The target is a carboxypeptidase regulatory-like domain-containing protein from Burkholderiaceae.

Target sequence: MKQGMVRWAACATLVLASGAQIAWAEPAALPQVHHSGAVSYLSGGVGSDESSAIKAVTPDYPLALEFYGKRKSGNVYLADVPVTITSNHGTAVLDATSQGPFMLVKLPPGNYTVTARHDGKKLSRNVSISKAGHARAAFFW

Starting minibinder sequence: SKEELKIIIEVTIGLLRMLLKSDVSFDELKKMFNEIVDVLKELVEKYKELYEIAVIYQRMVEEARNKDEAKNSIRNFIQVLEEELEEL

A model of the two together, with the target as the first chain:
Amino acid sequence: MKQGMVRWAACATLVLASGAQIAWAEPAALPQVHHSGAVSYLSGGVGSDESSAIKAVTPDYPLALEFYGKRKSGNVYLADVPVTITSNHGTAVLDATSQGPFMLVKLPPGNYTVTARHDGKKLSRNVSISKAGHARAAFFW
Amino acid sequence: SKEELKIIIEVTIGLLRMLLKSDVSFDELKKMFNEIVDVLKELVEKYKELYEIAVIYQRMVEEARNKDEAKNSIRNFIQVLEEELEEL
Repeated sequence: MKQGMVRWAACATLVLASGAQIAWAEPAALPQVHHSGAVSYLSGGVGSDESSAIKAVTPDYPLALEFYGKRKSGNVYLADVPVTITSNHGTAVLDATSQGPFMLVKLPPGNYTVTARHDGKKLSRNVSISKAGHARAAFFW
Repeated sequence: SKEELKIIIEVTIGLLRMLLKSDVSFDELKKMFNEIVDVLKELVEKYKELYEIAVIYQRMVEEARNKDEAKNSIRNFIQVLEEELEEL
């Protein structure tokens, strides 16, 4: 009768589930690393896969930046934020535009000023990167 | 009210500055920071944007691996709170 068709469907389901799990085990997509002079950085976080990949490597970067717009309903993520980083001696060490709400920057130990702009408003953060260090800063417009 | 919010932010900044000057262990720093921020979050619950800023910095300090990383995040939280105060 029709009992043999039910058994075939169950076997096919198990094989497909196994294959799908293997396909989803591939590494998450990390944004391309860029260079501004001797300074390497990456930026992104558009989409859940990219955001997850950035969060996984954030502790390995000396500096992590986040960009938000303020709204009554809560803060929203921003992209295309121009960023300048200057050393405590006034020398510009990075000039880049974010490609999402997150930016990770490799900088040597030291004191820096991070300046970011959105909608004509400039915000600055003083950051200190220690020898073993990881510094974090966020901007809200 | 706007005046109440200014006082809340000013007191919070003062407490965080005192915490930064303290000579406490990394674990004590995180505990005291969380106590300050938990009170702030209760007081600003209806101000969604400021509440979420507090949540973001609470996460940053929780994820800190040592005292220097935590202090850096606390200093940057003070800078953000000072900007919020100026806008009121």

Every structure and outcome here reflects how a prediction model sees the interface, and none is a laboratory measurement.

The first variant is E83D, at a helix 4 glutamate that forms a salt bridge with target R125. It is computed to be favorable relative to the starting design and becomes the baseline. Aspartate keeps the bridge, and nearby binder Q79 gains contact with target N126. The shorter acid may hold the same charge pair with less flexibility.

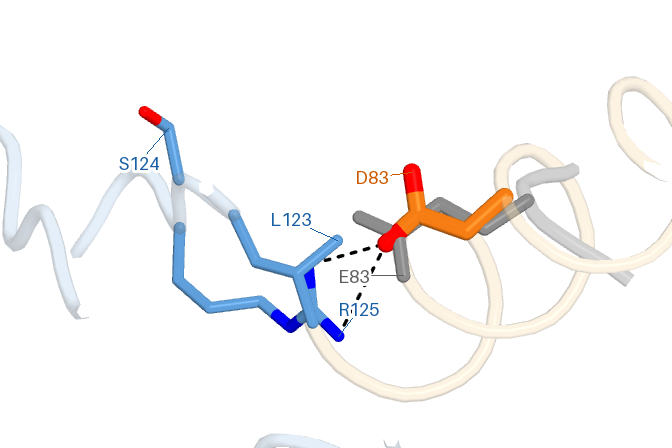
E83D beside target L123, S124 and R125, with the old side chain gray, the new one orange and target residues blue. These views use one predicted model apiece and draw its polar contacts as dashes; a bond that most other predictions lack is treated as absent in the text.

In I56L+N76Q+Q79R+V80Y, the helix 3 residue I56 starts against target Y68 and F140. On helix 4, N76 touches target A137, Q79 meets target R125 and N126, and V80 rests on target F140. The set is computed to be strongly unfavorable and is dropped. The model cannot place this binder reliably, so no contacts explain the result. Repulsion from target R125 or crowding at F140 is possible.

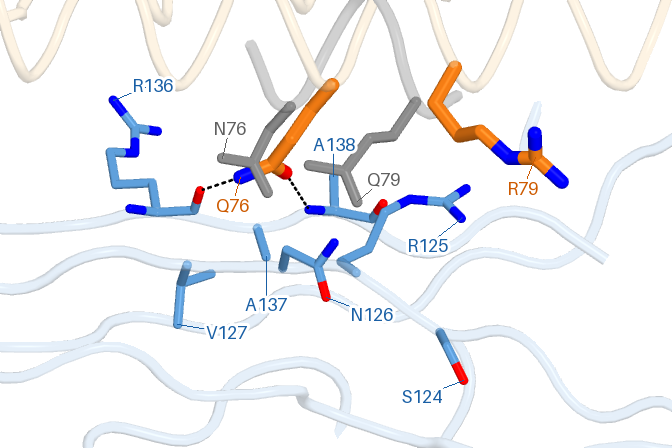
N76Q+Q79R with target S124 to V127 and R136 to A138.

E87D shortens a helix 4 acid that pairs with target K70 and K121. The computed effect is neutral, and the baseline keeps E87. Aspartate reaches both lysines, suggesting that either length can supply the charge.

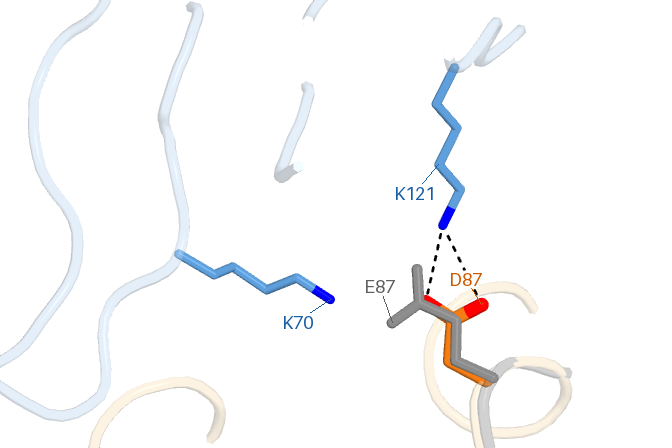
E87D with target K70 and K121.

E49Q+N76W changes a helix 3 residue lying against target K70 and R71 and the helix 4 residue touching target A137. Computed to be highly unfavorable, the pair is set aside. Q49 keeps its neighbors and adds backbone hydrogen bonds, while W76 covers target V127 and A137. However, binder N72 loses its hydrogen bond to the target R136 backbone. The bulky indole may disturb the seating of helix 4, though neither edit is tested alone.

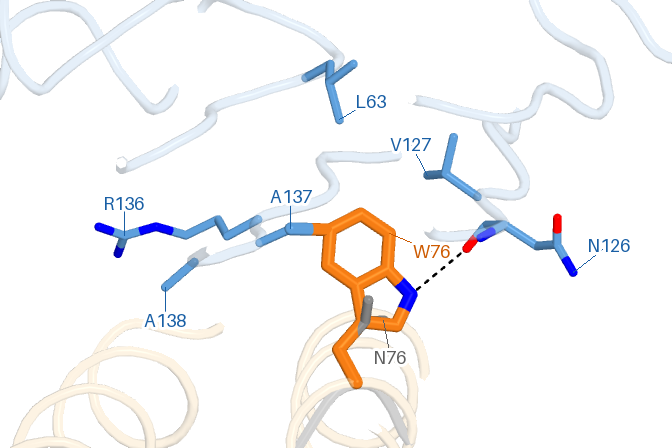
N76W with target L63, N126, V127 and R136 to A138, the old binder overlaid on the new pose.

N66L+E69D alters a binder loop residue with no stable target contact and a helix 4 residue resting on target H134. This variant is computed to be favorable, and both edits join the baseline. L66 grazes the target loop from S130 to G133, while D69 contacts target G133 and H134 and hydrogen-bonds to the latter's backbone. Binder N72 also gains a bond to the target S128 backbone. A short carboxylate may anchor this end of the helix, although the leucine could share the credit.

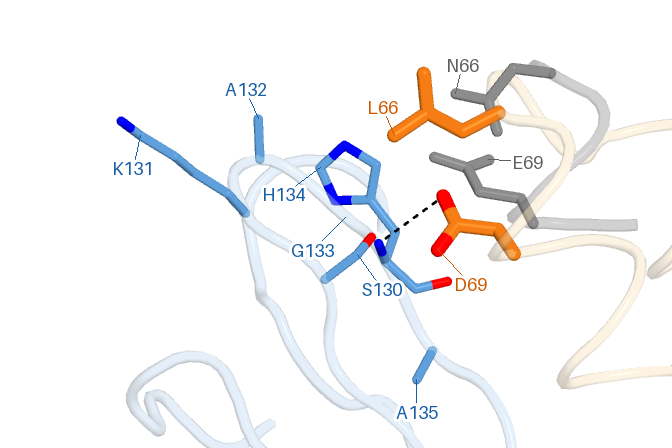
N66L+E69D along target S130 to A135.

In V39G+Y57L, helix 2 residue V39 has no lasting target partner, whereas Y57 on helix 3 lies against target A138 and F140 and hydrogen-bonds to the A138 backbone. The pair is computed to make little difference, so the baseline stands. G39 stays off the interface, and L57 retains only target F140. Binder M60 gains contact with target E66 and A138, while some contacts at target G74 and N75 disappear. Nonpolar contact with F140 may be the main requirement at binder position 57.

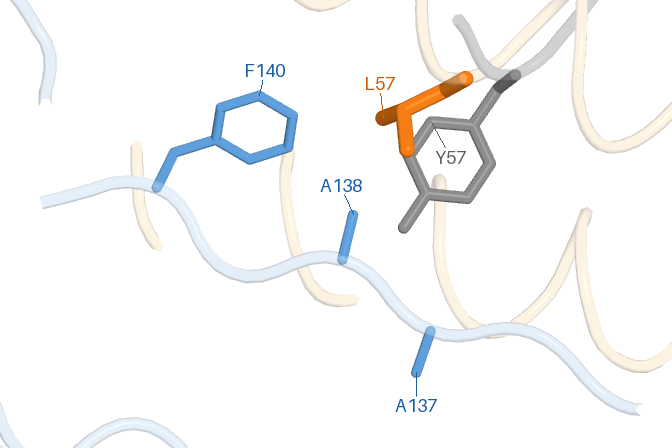
Y57L with target A137, A138 and F140.

I53K+L66M+D68L+E87K spans helix 3, the loop and helix 4. Beforehand, I53 touches target F140, L66 and D68 brush the target loop around S130, and E87 pairs with target K70 and K121. The combination is computed to be very unfavorable and is discarded. K53 still meets target F140, M66 meets target G133 and L68 meets target S128, but K87 faces target K70 with a like charge. That repulsion and a charge beside the phenyl ring are both plausible costs.

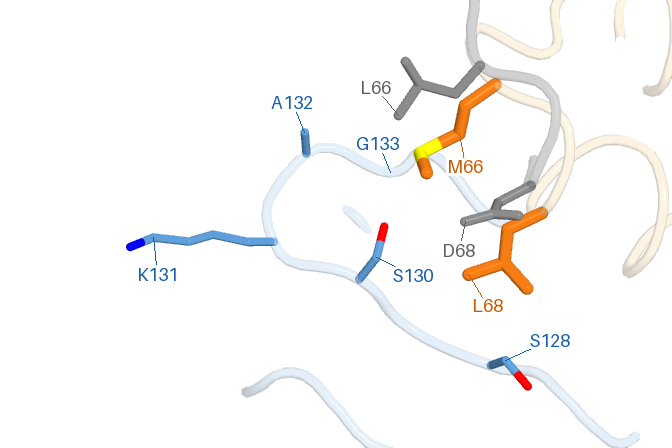
L66M+D68L with target S128 and S130 to G133.

Q79Y+D83R edits helix 4 where Q79 leans on target R125 and bonds to the target N126 backbone, and D83 bridges to the same arginine. The computed outcome is strongly unfavorable, leaving the baseline unchanged. No dependable binding pose emerges. Putting a positive charge opposite target R125 is a likely problem, but the tyrosine may contribute.

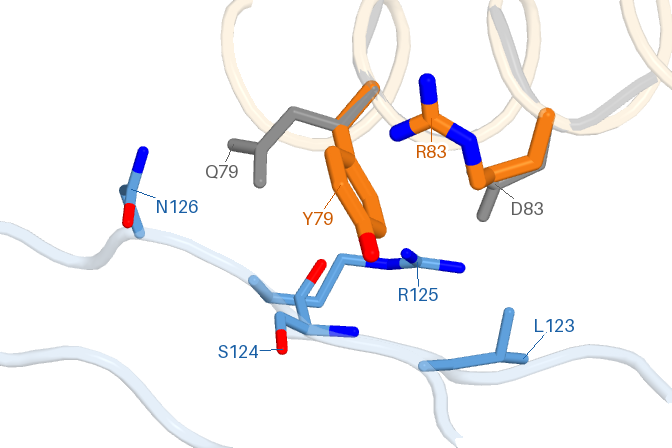
Q79Y+D83R with target L123 to N126, the variant overlaid on the earlier design's pose.

In E52D+L66N+E86D+E87D, helix 3 residue E52 initially touches target G74 and bonds to the target N75 backbone. L66 skims target S130 to G133, E86 on helix 4 has no regular partner, and E87 pairs with target K70 and K121. The variant is computed to be unfavorable and is not kept. D52 holds the hydrogen bond but loses target G74, N66 loses its light contact, D86 stays free and D87 keeps its bridges. Since E87D alone is neutral, thinner contact at binder positions 52 and 66 is the likelier cause.

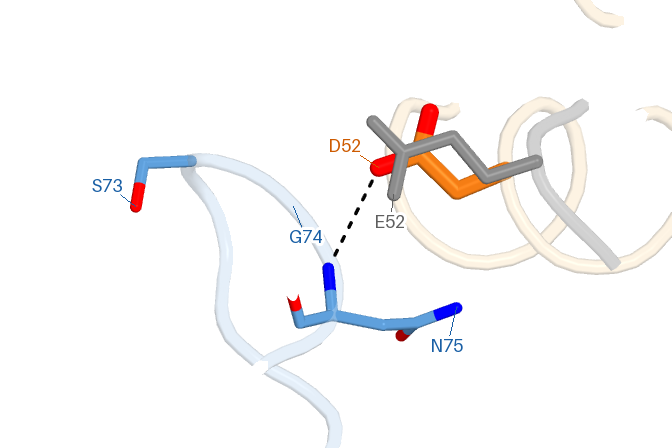
E52D with target S73, G74 and N75.

E52L+E87Q removes the charges from the acid beside target G74 and N75 and the acid paired with target K70 and K121. Together they are computed to be highly unfavorable, and both glutamates stay. L52 touches target G74, but its side chain cannot hydrogen-bond, and Q87 trades the salt bridges for a hydrogen bond to target K70. Binder K48 also loses target S73 and G74. Weaker polar anchoring at either site could account for the result.

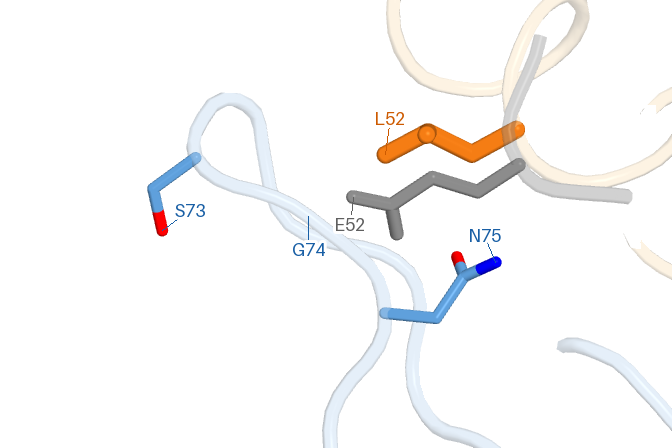
E52L with target S73, G74 and N75.

D68N+D69L acts at the start of helix 4, where D68 grazes target S130 and D69 contacts target G133 and H134, bonding to the latter's backbone. The pair is computed to be unfavorable by a wide margin and is dropped. N68 has no stable contact, and L69 keeps its neighbors without the hydrogen bond. Binder N72 also loses its bonds to the target S128 and R136 backbones, suggesting that these polar contacts support one another.

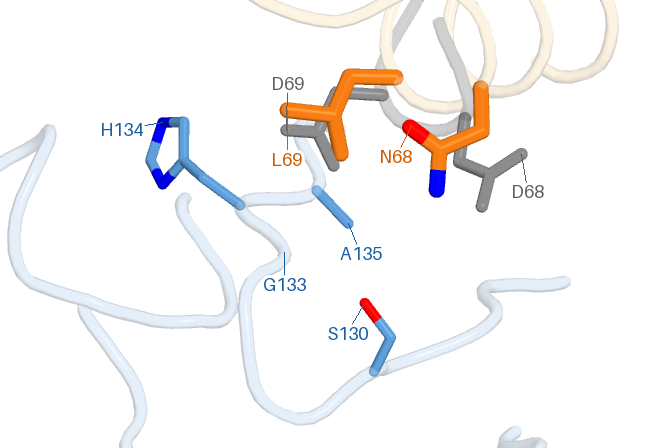
D68N+D69L with target S130, G133, H134 and A135.

D68E lengthens the acid that lightly touches target S130. It is computed to be neutral, so D68 remains. Glutamate makes the same faint contact, and this peripheral site seems indifferent to the extra length.

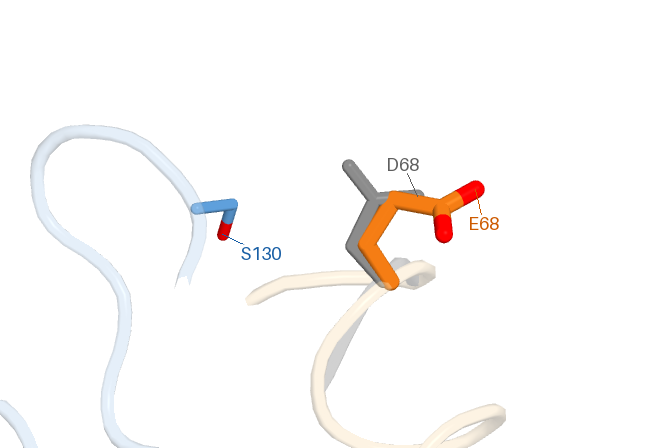
D68E beside target S130.

Y57L+M60D+R75N+I78V changes both interface helices. On helix 3, Y57 contacts target A138 and F140, and M60 rests on target R136. On helix 4, R75 brushes target S128, and I78 has no steady partner. The set is computed to be favorable and becomes the baseline. L57 keeps target F140, binder N75 grazes target N126, and V78 stays free. D60 forms a salt bridge with target R136 despite lying near target E66, and binder N76 gains a hydrogen bond to target R125. The new bridge is a plausible source of the gain, since the earlier pair containing Y57L is neutral, but no variant isolates it.

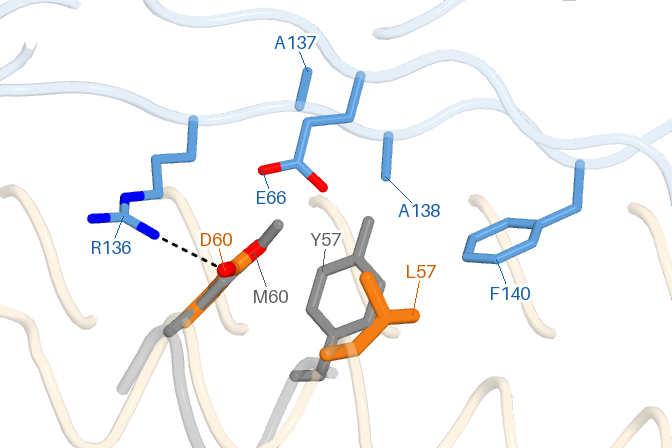
Y57L+M60D with target E66, R136, A137, A138 and F140.

D60E+D69L+D83E+E87W replaces acids that engage, respectively, target R136, the H134 backbone, R125, and the lysines K70 and K121. The computed effect is very unfavorable, and the baseline holds. E83 keeps its bridge, but E60 loses its own, L69 lacks the backbone bond, and W87 merely lies against target K121. Losing several polar anchors together probably outweighs any added nonpolar contact.

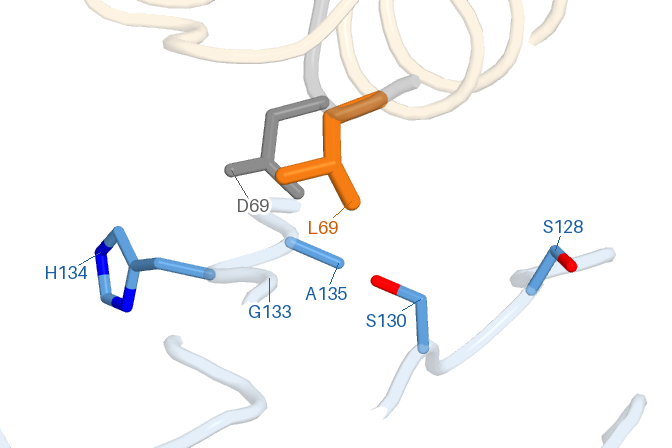
D69L with target S128, S130, G133, H134 and A135.

D83S puts a small neutral side chain in place of the acid paired with target R125. This single edit is computed to be strongly unfavorable, so D83 is retained. Serine only brushes target L123 and R125, and binder N76 loses a hydrogen bond to the target A138 backbone. The salt bridge appears to be important for holding helix 4 in place.

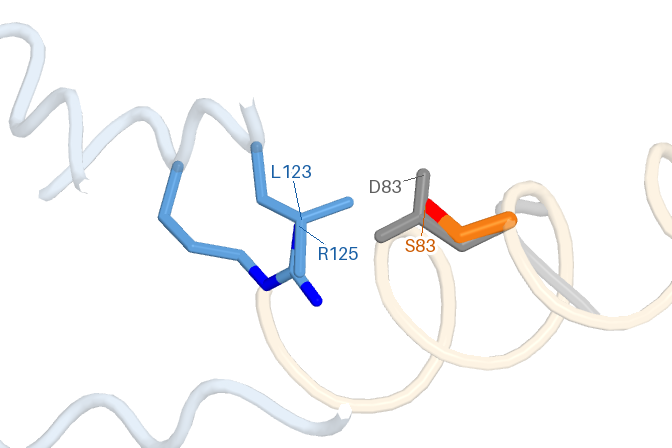
D83S with target L123 and R125.

E49W replaces the helix 3 glutamate that now rests against target R71. The computed outcome is essentially unchanged, and the edit is not adopted. W49 lies against target K70 and makes a backbone hydrogen bond to target N75, while binder E52 regains target G74. The site seems to accept bulk, exchanging contacts without a net benefit.

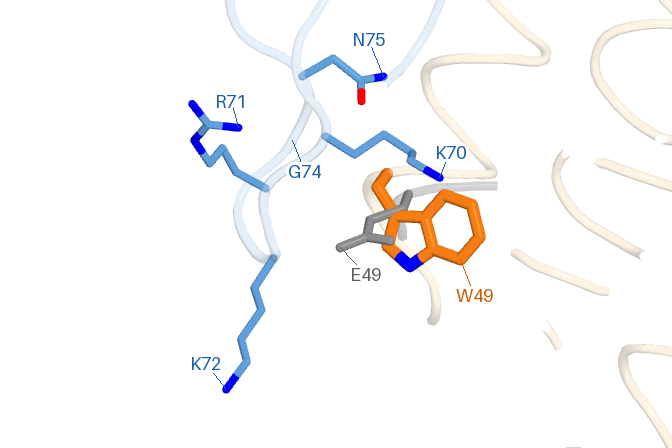
E49W with target K70, R71, K72, G74 and N75.

The best design overall carries Y57L+M60D+N66L+E69D+R75N+I78V+E83D. It is computed to be far more favorable than the start, and its interface is predicted with confidence.

Final sequence: SKEELKIIIEVTIGLLRMLLKSDVSFDELKKMFNEIVDVLKELVEKYKELYEIAVILQRDVEEARLKDDAKNSINNFVQVLEDELEEL

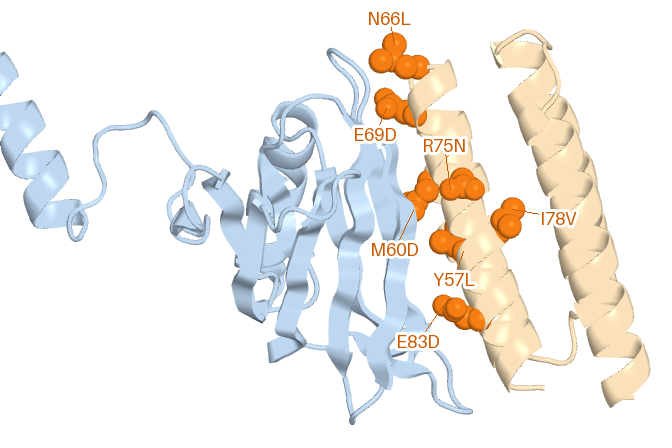
The final complex, with the target pale blue, the binder pale orange and side chains that differ from the start as orange spheres.

The predictions favor a binder whose helices 3 and 4 offer acids to the target's basic strand residues. The clearest case is binder position 83, opposite target R125, where aspartate outperforms glutamate and serine fares much worse. Position 87 accepts either acid against target K70 and K121, with binder E84 also engaging K70. Binder D60 and E63 pair with target R136, although the support for D60 comes from combined edits.

The favored design also covers target F140 with aliphatic side chains at binder positions 53, 56, 57 and 80. Around this patch, binder E52, D69, N72, N76 and Q79 use polar groups to hydrogen-bond to the target backbone. There is some freedom at binder position 49, which tolerates tryptophan, and at 68, which takes either acid.

Above all, the predictions argue against removing the acid at binder position 83. With less certainty, because the edits come in groups, they also disfavor neutral or positive residues at 87, leucine at 52 or 69, lysine at 53, and larger side chains at 76, 79 or 80.